# Nanobody mutations against a YCII-related domain-containing protein

The target is a YCII-related domain-containing protein from an unclassified Amycolatopsis.

Target sequence: MRYLLTLHMNPTLWGTLTDDQKNAVYEGHGDFIKLVTETGEMVETKALAEPATTKTVQVKDGVAQTKTGGYVESEAFLCGYYVVDVESEDRAVELAAKIPDAQYTAVEVRQVVHEG

Starting nanobody, numbered sequentially along the chain: QVKLEESGGGLVQAGGSLRLSCAASGRTELFTSYGWFRQTPGKERELVAAISSDDGSTHYADSVKGRFTISRDNAKSTVYLQMNSLKPEDTAVYYCAARFLFYFGYYWGPGTQVTVSS

Modelled complex:
């Protein structure tokens, strides 16, 4: 079963972290990638551009409208994800808890139900 | 622990060349890009050149296009800045920088001085 684990960056919170805490986050991602690569559970990971570069597009009365920023106002922004292939939802949740973002913001766990 | 160390700075005559090196250690597989920035006293750091870790695409400040080349050696986790046709205006402290996955600040080296005399 495949699960999307979504990562969120809170710029305000990030700015309060010490250099040691930031290094622990960097090392924690490295440790996580090594773990899921060695277990064969890693499918992919992507890092996204800065949230300030986000464009939201809507079409109203046939006219495309674009704004800078996310669709939903939030203190935290989607900054990347992992896709993992695991035996159960419980394993996906266990892996999400090992991602350092779970300690500072959150990791959302959502099943992939269709693959294109 | 992540560490960036610059080398290759120094004094050079106008029209001359220098090659800066940046040795990266630690979780270097987690870098999405490398960059060179420079700073003169009383000014903010300015981006000089950047290179993507994924596809090797590059970007240059207008003031250095055609004169500077950023490159990298994945096997050694080393990034280079070849600086040709140097001008006195290129005098600055040059900083190596790297961006980690998912996070938008730079990790910085301590910097190396480049001085271009007339």
């Amino acid at each position: 079963m495949r699960y999307l684990l979504t990562l969120h960056m809170n710029p305000t919170l990030w700015g309060t972290l010490t250099d040691d805490q930031k290094n622990a986050v960097y090392e924690g991602h490295g440790d996580f990638i090594k773990l899921v690569t060695e277990t064969g559970e890693m499918v992919e990971t992507k890092a996204l551009a800065e949230p300030a570069t986000t464009k939201t597009v809507q079409v109203k009365d046939g006219v495309a409208q674009t704004k800078t920023g996310g669709y939903v106002e939030s203190e935290a922004f989607l900054c990347g994800y992992y896709v993992v292939d695991v035996e159960s939802e419980d394993r996906a949740v266990e892996l999400a808890a090992k991602i350092p973002d779970a300690q500072y913001t959150a990791v959302e766990v959502r099943q992939v139900v269709h693959e294109g | 622990q992540v560490k960036l160390e610059e080398s290759g700075g120094g004094l050079v005559q106008a029209g001359g060349s220098l090659r800066l090196s940046c040795a990266a250690s630690g979780r270097t597989e987690l870098f999405t890009s490398y960059g060179w920035f420079r700073q003169t006293p009383g000014k903010e750091r300015e981006l000089v050149a950047a290179i993507s870790s994924d596809d090797g695409s590059t970007h240059y400040a207008d003031s250095v296009k055609g004169r500077f080349t950023i490159s990298r050696d994945n096997a050694k986790s080393t990034v280079y800045l070849q600086m040709n046709s140097l001008k006195p205006e290129d005098t600055a402290v040059y900083y190596c920088a790297a961006r980690f996955l998912f996070y938008f600040g730079y990790y910085w080296g301590p910097g190396t001085q480049v001085t271009v005399s007339s």

Every structure and outcome here comes from computer prediction, with nothing measured at the bench.

## CDR1 and the aromatic stretch of CDR3

The first candidate is L30R/Y103W. Binder Leu30 grazes target Tyr26, Gly30 and Ile33, while Tyr103 packs against target Met9, Trp14, Val25 and His29 and hydrogen-bonds to His29 and Asp101. Computed binding goes down, so the starting design remains the baseline. The mutant has no reliable pose, which leaves no contacts to explain the drop or to single out either mutation.

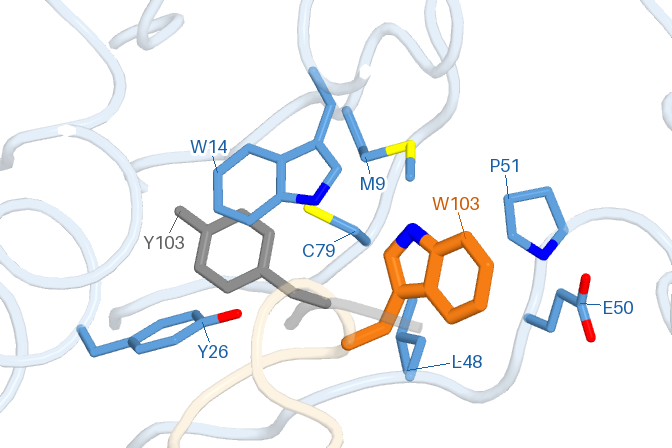
Y103W with target Met9, Trp14, Tyr26, Glu50 and Cys79, showing the old side chain in gray, the new one in orange and target residues in blue. Each close-up shows one of several predicted models, with close polar atoms joined by dashes; some don't hold up in repeat predictions, and the text doesn't count them.

R27M replaces a CDR1 arginine that forms salt bridges with target Glu27 and Asp31 and rests against Glu27 and Gly30. Predicted affinity holds about level, and the baseline stands. Methionine retains only the packing against Glu27. The salt bridges seem to add little here, perhaps because water competes well for charged groups on a helix surface.

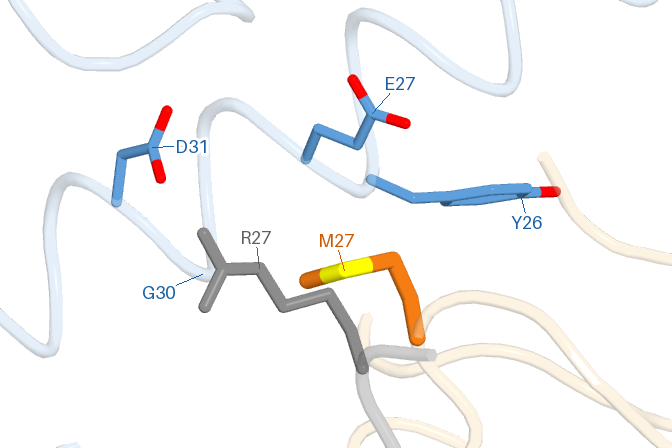
R27M beside target Tyr26, Glu27, Gly30 and Asp31.

Y103D removes the CDR3 ring lying against target Met9, Trp14, Val25 and His29, along with its hydrogen bonds to His29 and Asp101. The prediction is essentially a tie, and the mutation is not kept. Aspartate instead touches and hydrogen-bonds to target Trp14 and Tyr26, while binder Arg27 gains a bond to the backbone of target Gly30. These new polar contacts plausibly offset the lost ring.

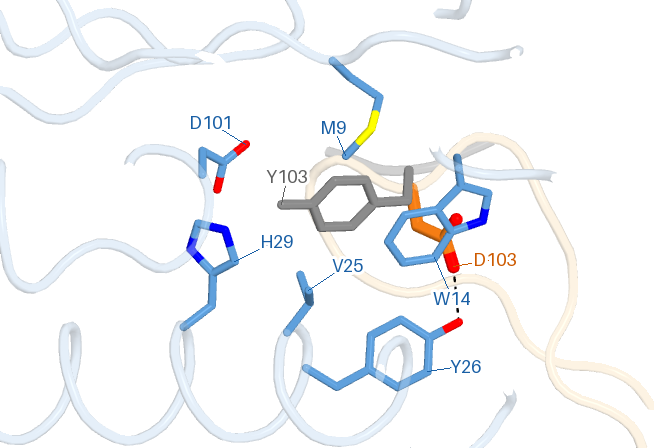
Y103D among target Met9, Trp14, Val25, Tyr26, His29 and Asp101.

Next comes F100P/F102Y. Binder Phe100 leans on target Tyr26, and Phe102 nestles among target Leu7, His29, Ala47, Cys79, Gly80 and Tyr82. Computed binding hardly moves, so the baseline is unchanged. Proline still meets Tyr26, and tyrosine keeps most of the pocket contacts, trading Cys79 for Lys46 and adding a hydrogen bond to target Thr45. The pocket appears to accept either ring, although the two mutations could be masking each other.

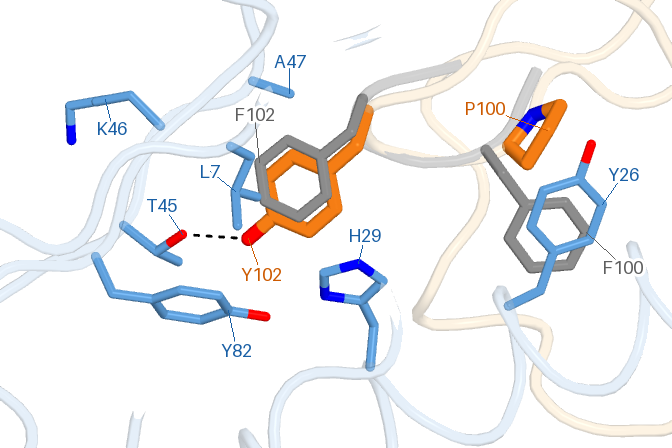
F100P/F102Y with target Leu7, Tyr26, His29, Thr45, Lys46, Ala47 and Tyr82.

## CDR3 near target Glu50

F104N changes a binder phenylalanine that contacts target Met9, Ala49, Glu50, Pro51 and Cys79. This candidate is predicted to bind better and becomes the baseline. Asparagine touches only Glu50 and hydrogen-bonds to it, while neighboring binder Tyr103 picks up target Cys79. A small amide is probably a better companion for a carboxylate than a large hydrophobic ring, and it may leave Tyr103 more room.

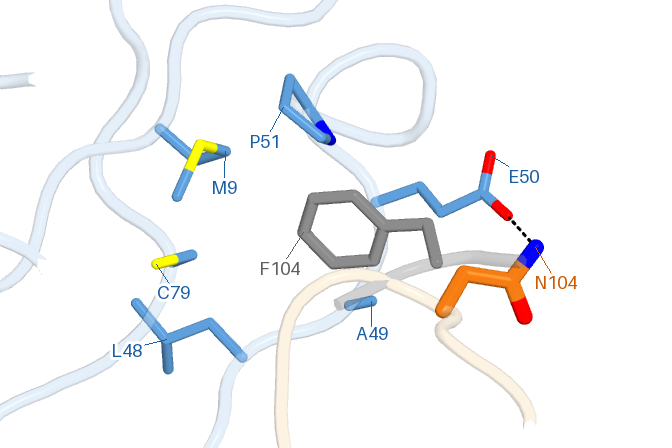
F104N near target Met9, Ala49, Glu50, Pro51 and Cys79.

R27G/N104Y alters both the binder arginine paired with target Glu27 and Asp31 and the asparagine bonded to target Glu50. It comes out behind in the prediction and is dropped. Gly27 makes no lasting contact. Tyr104 leaves Glu50 for target Met9, Trp14, Cys79, His29 and Asp101, the site associated with binder Tyr103, which loses Cys79. The two tyrosines may be competing for one spot, but the missing arginine could also matter.

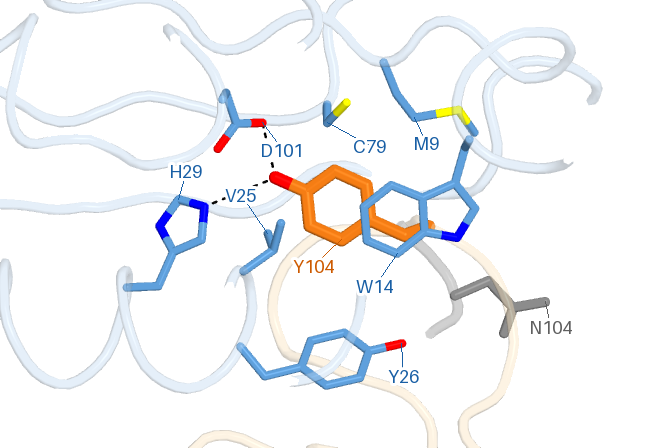
N104Y with target Met9, Trp14, His29, Cys79 and Asp101.

## The loops around target Trp14, Tyr26 and Ala47

In T32N/G105S, the original CDR1 threonine has no consistent target contact, and the CDR3 glycine only brushes target Trp14 and Tyr26. Predicted affinity rises, and both mutations enter the baseline. Asn32 also stays clear of the target, but Ser105 fits against Trp14 and Tyr26 and hydrogen-bonds to both. Binder Phe31 now reaches Tyr26 and Arg99 pairs with target Glu50, though Tyr103 loses target Val25 and His29. A small hydroxyl suits the polar groups on those two aromatic side chains, making serine the visible explanation, but Asn32 may contribute indirectly.

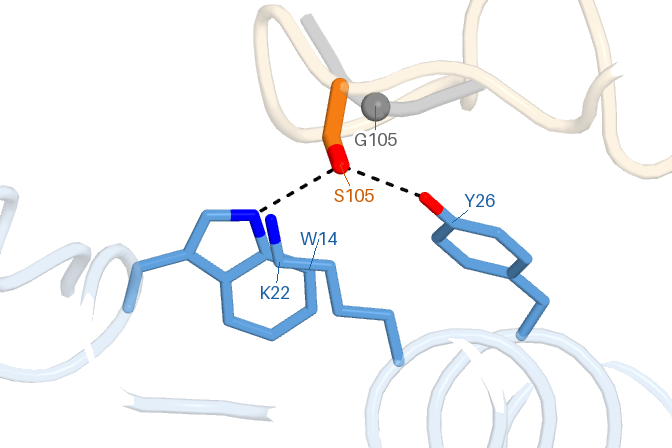
G105S beside target Trp14, Lys22 and Tyr26.

L101M swaps a CDR3 leucine that by now makes only glancing contact with target Ala47. Computed binding goes up, and Met101 is carried forward. Methionine merely skims target Thr45 and Ala47, and a backbone hydrogen bond to target Glu27 passes from binder Gln1 to Val2. These small shifts do not really explain the gain.

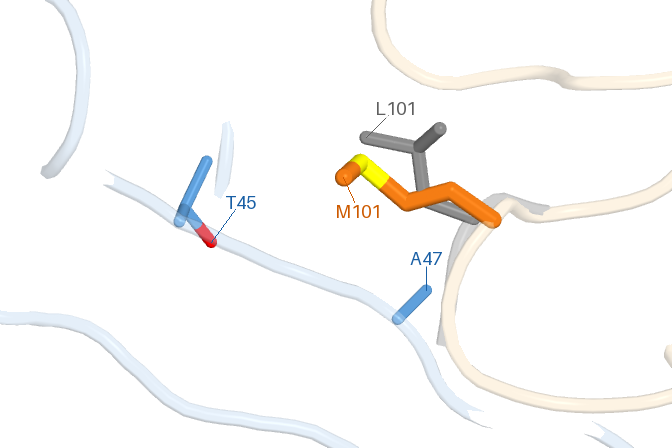
L101M next to target Thr45 and Ala47.

## The target helix from Tyr26 to Gly30

F31Y/Y106V changes two binder residues that meet target Tyr26, Phe31 through packing and Tyr106 through a backbone hydrogen bond. The pair is predicted to bind worse and is set aside. Both replacements barely reach Tyr26. Binder Ser105 also loses its bond to target Trp14, and Arg99 its salt bridge to target Glu50. A looser hold around Tyr26 is a likely cause, though the blame cannot be divided.

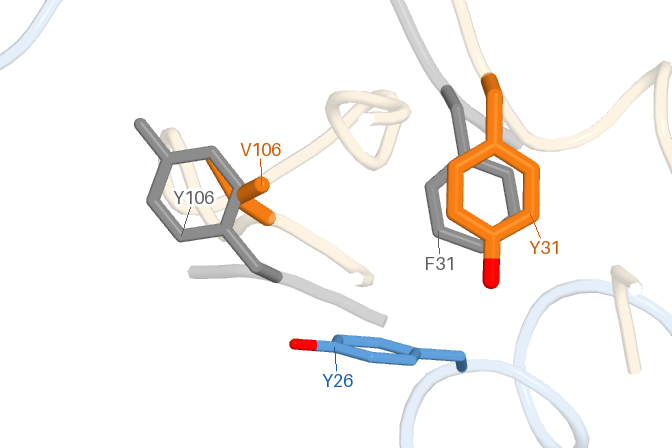
F31Y/Y106V around target Tyr26.

L30Y puts a ring where binder Leu30 now sits against target His29 and Gly30. Predicted affinity falls, so leucine stays. Tyrosine contacts target Tyr26, Glu27 and Gly30 but not His29. Binder Val2 and Arg27 each lose a hydrogen bond to Glu27, although Gln1 gains one, and Tyr107 comes off Tyr26. The bulkier side chain may disturb how its neighbors lie along the helix.

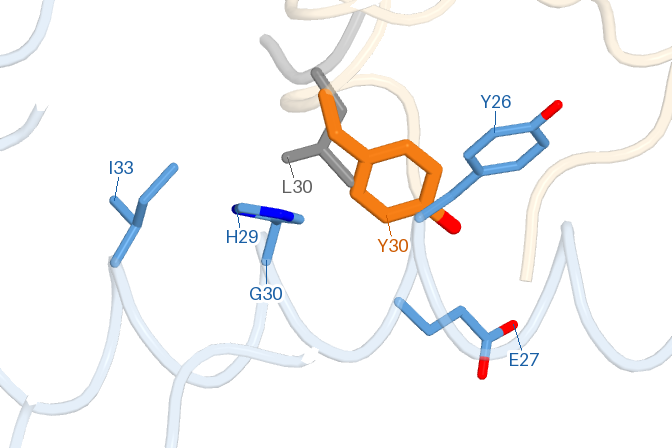
L30Y against target Tyr26, Glu27, His29, Gly30 and Ile33.

## Binder positions 103 to 105 and their CDR1 neighbors

Y103L replaces a tyrosine that, in this baseline, packs against target Met9, Trp14 and Cys79 and hydrogen-bonds to target Asp101. Computed binding goes down sharply, and the candidate is discarded. Leucine keeps Met9 and Trp14 but loses Cys79 and the hydrogen bond, while binder Phe31 and Tyr106 let go of target Tyr26. Hydrophobic contact alone seems insufficient. The aspartate tolerated earlier made polar bonds of its own, in a design that still lacked Ser105.

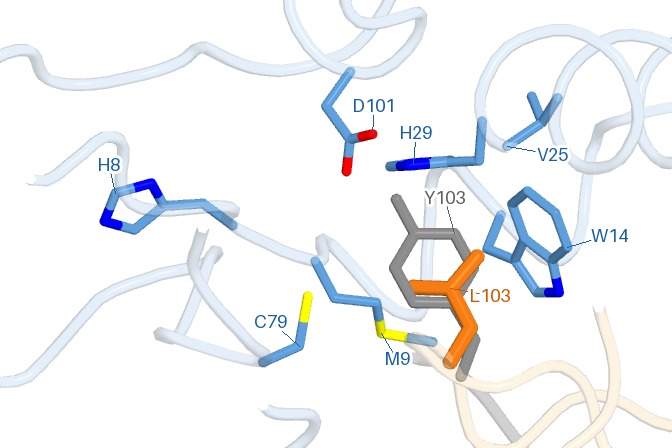
Y103L among target Met9, Trp14, Val25, His29, Cys79 and Asp101.

L30I/S105N changes the binder leucine on target His29 and Gly30 and the serine bonded to target Trp14 and Tyr26. It comes out far behind in the prediction, leaving the baseline in place. Ile30 shifts to Tyr26. Asn105 keeps both hydrogen bonds but no longer packs against Tyr26, and binder Phe31 and Tyr106 lose that residue too. The salt bridge from binder Arg99 to target Glu50 also disappears. Either new shape could spoil the fit, and preserving the local hydrogen bonds is apparently not enough.

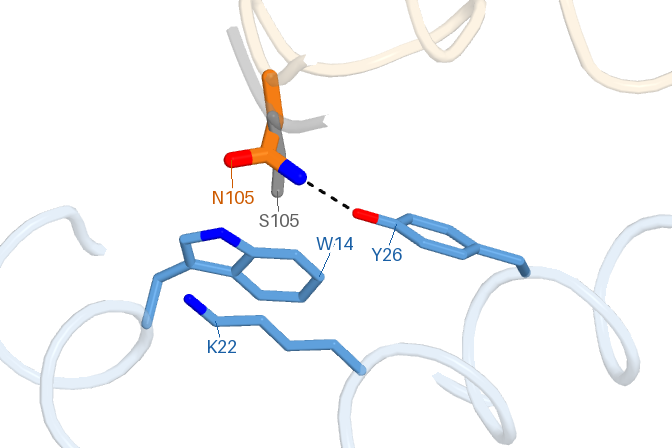
S105N with target Trp14, Lys22 and Tyr26.

N32S/N104F mutates binder Asn32, which has no stable target contact, and Asn104, which now simply rests against target Glu50. The candidate is predicted to bind much worse and is not adopted. Ser32 makes no steady contact either, while Phe104 spreads over target Ala49, Glu50 and Pro51. Binder Tyr103 regains target Val25 and His29, but Phe31 and Tyr106 lose target Tyr26. The loops seem to settle differently, which either mutation might cause.

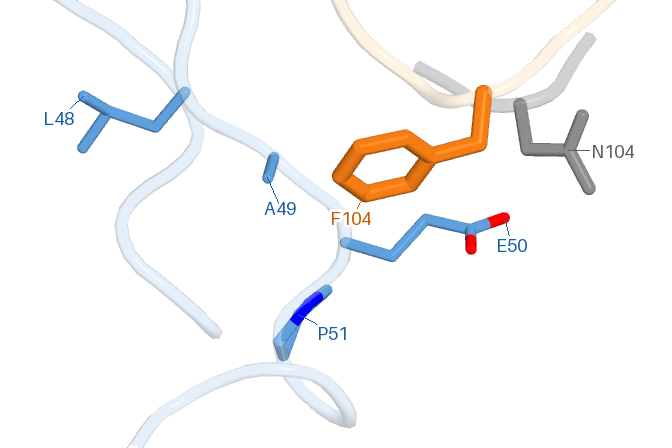
N104F alongside target Leu48, Ala49, Glu50 and Pro51.

Y103G removes the binder side chain that touches target Met9, Trp14 and Cys79 and bonds to target Asp101. Predicted affinity falls steeply, so tyrosine is retained. Glycine scarcely reaches Met9 and Cys79, and binder Ser105 loses its hydrogen bond to target Tyr26. An emptied site and a more flexible loop probably both hurt. Like leucine, glycine offers no polar side chain to make up for the lost hydroxyl.

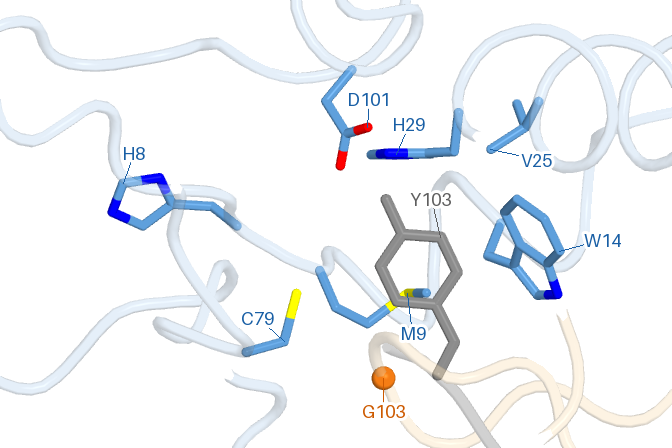
Y103G with target Met9, Trp14, Val25, His29, Cys79 and Asp101.

N104F on its own replaces the binder asparagine resting against target Glu50. Computed binding goes down, and the baseline holds. Phenylalanine still touches Glu50, but binder Arg99 loses its salt bridge there, which fits a preference for a small polar neighbor at this carboxylate. The drop is smaller than with N32S/N104F, suggesting that Asn32 matters despite having no steady contact, perhaps by shaping CDR1.

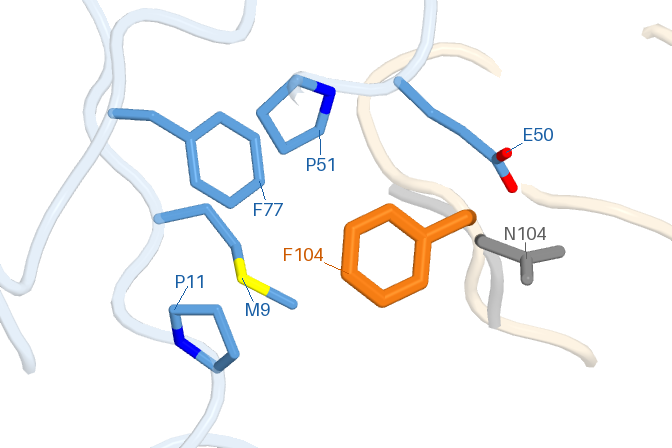
N104F near target Met9, Pro11, Glu50, Pro51 and Phe77.

S105D puts a negative charge in place of the binder serine that packs against and hydrogen-bonds to target Trp14 and Tyr26. It is predicted to bind far worse, and serine stays. Aspartate keeps Trp14 and gains a salt bridge to target Lys22, but abandons Tyr26. Binder Phe31 also loses Tyr26, and Arg99 parts from target Glu50. As with asparagine, the larger side chain may fit poorly here, and the new charge pair does not compensate.

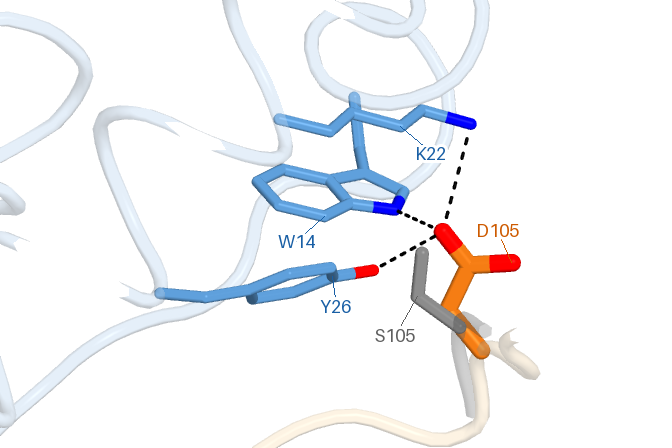
S105D beside target Trp14, Lys22 and Tyr26.

## What this target wants from a binder

The best design overall carries T32N/L101M/F104N/G105S. It is predicted to bind far better than the starting nanobody, with moderate confidence in the modelled interface.

Final sequence: QVKLEESGGGLVQAGGSLRLSCAASGRTELFNSYGWFRQTPGKERELVAAISSDDGSTHYADSVKGRFTISRDNAKSTVYLQMNSLKPEDTAVYYCAARFMFYNSYYWGPGTQVTVSS

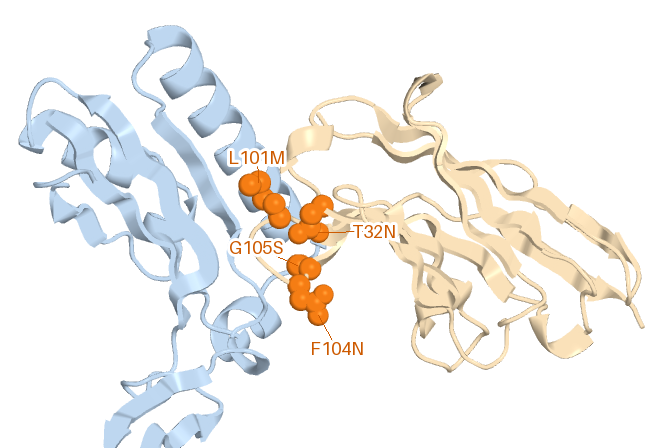
The whole final complex, with the target in pale blue, the binder in pale orange and side chains that differ from the start as orange spheres.

The predictions favor an interface carried mainly by CDR3. Binder position 102 places an aromatic ring in the pocket around target Leu7, His29, Ala47 and Tyr82, though no nonaromatic residue was tried. Position 103 does best as tyrosine, combining packing against target Met9, Trp14 and Cys79 with a hydrogen bond to target Asp101. Position 104 prefers a small polar asparagine beside target Glu50, which also pairs with binder Arg99. Position 105 favors serine, compact enough to bond to both target Trp14 and Tyr26.

Binder Phe31, Phe100, Tyr106 and Tyr107 also gather around target Tyr26, and lost contacts there accompany the steepest predicted drops. Leu30, Met101 and probably Asn32 are worth keeping, though contacts do not explain the last two. The charge on binder Arg27 looks dispensable, at least in the starting design.

The predictions argue against leucine or glycine at binder position 103, aromatic rings at 104, aspartate and possibly asparagine at 105, and tyrosine at 30. Above all, they favor preserving the fit around target Trp14 and Tyr26 over adding an isolated salt bridge or more hydrophobic bulk.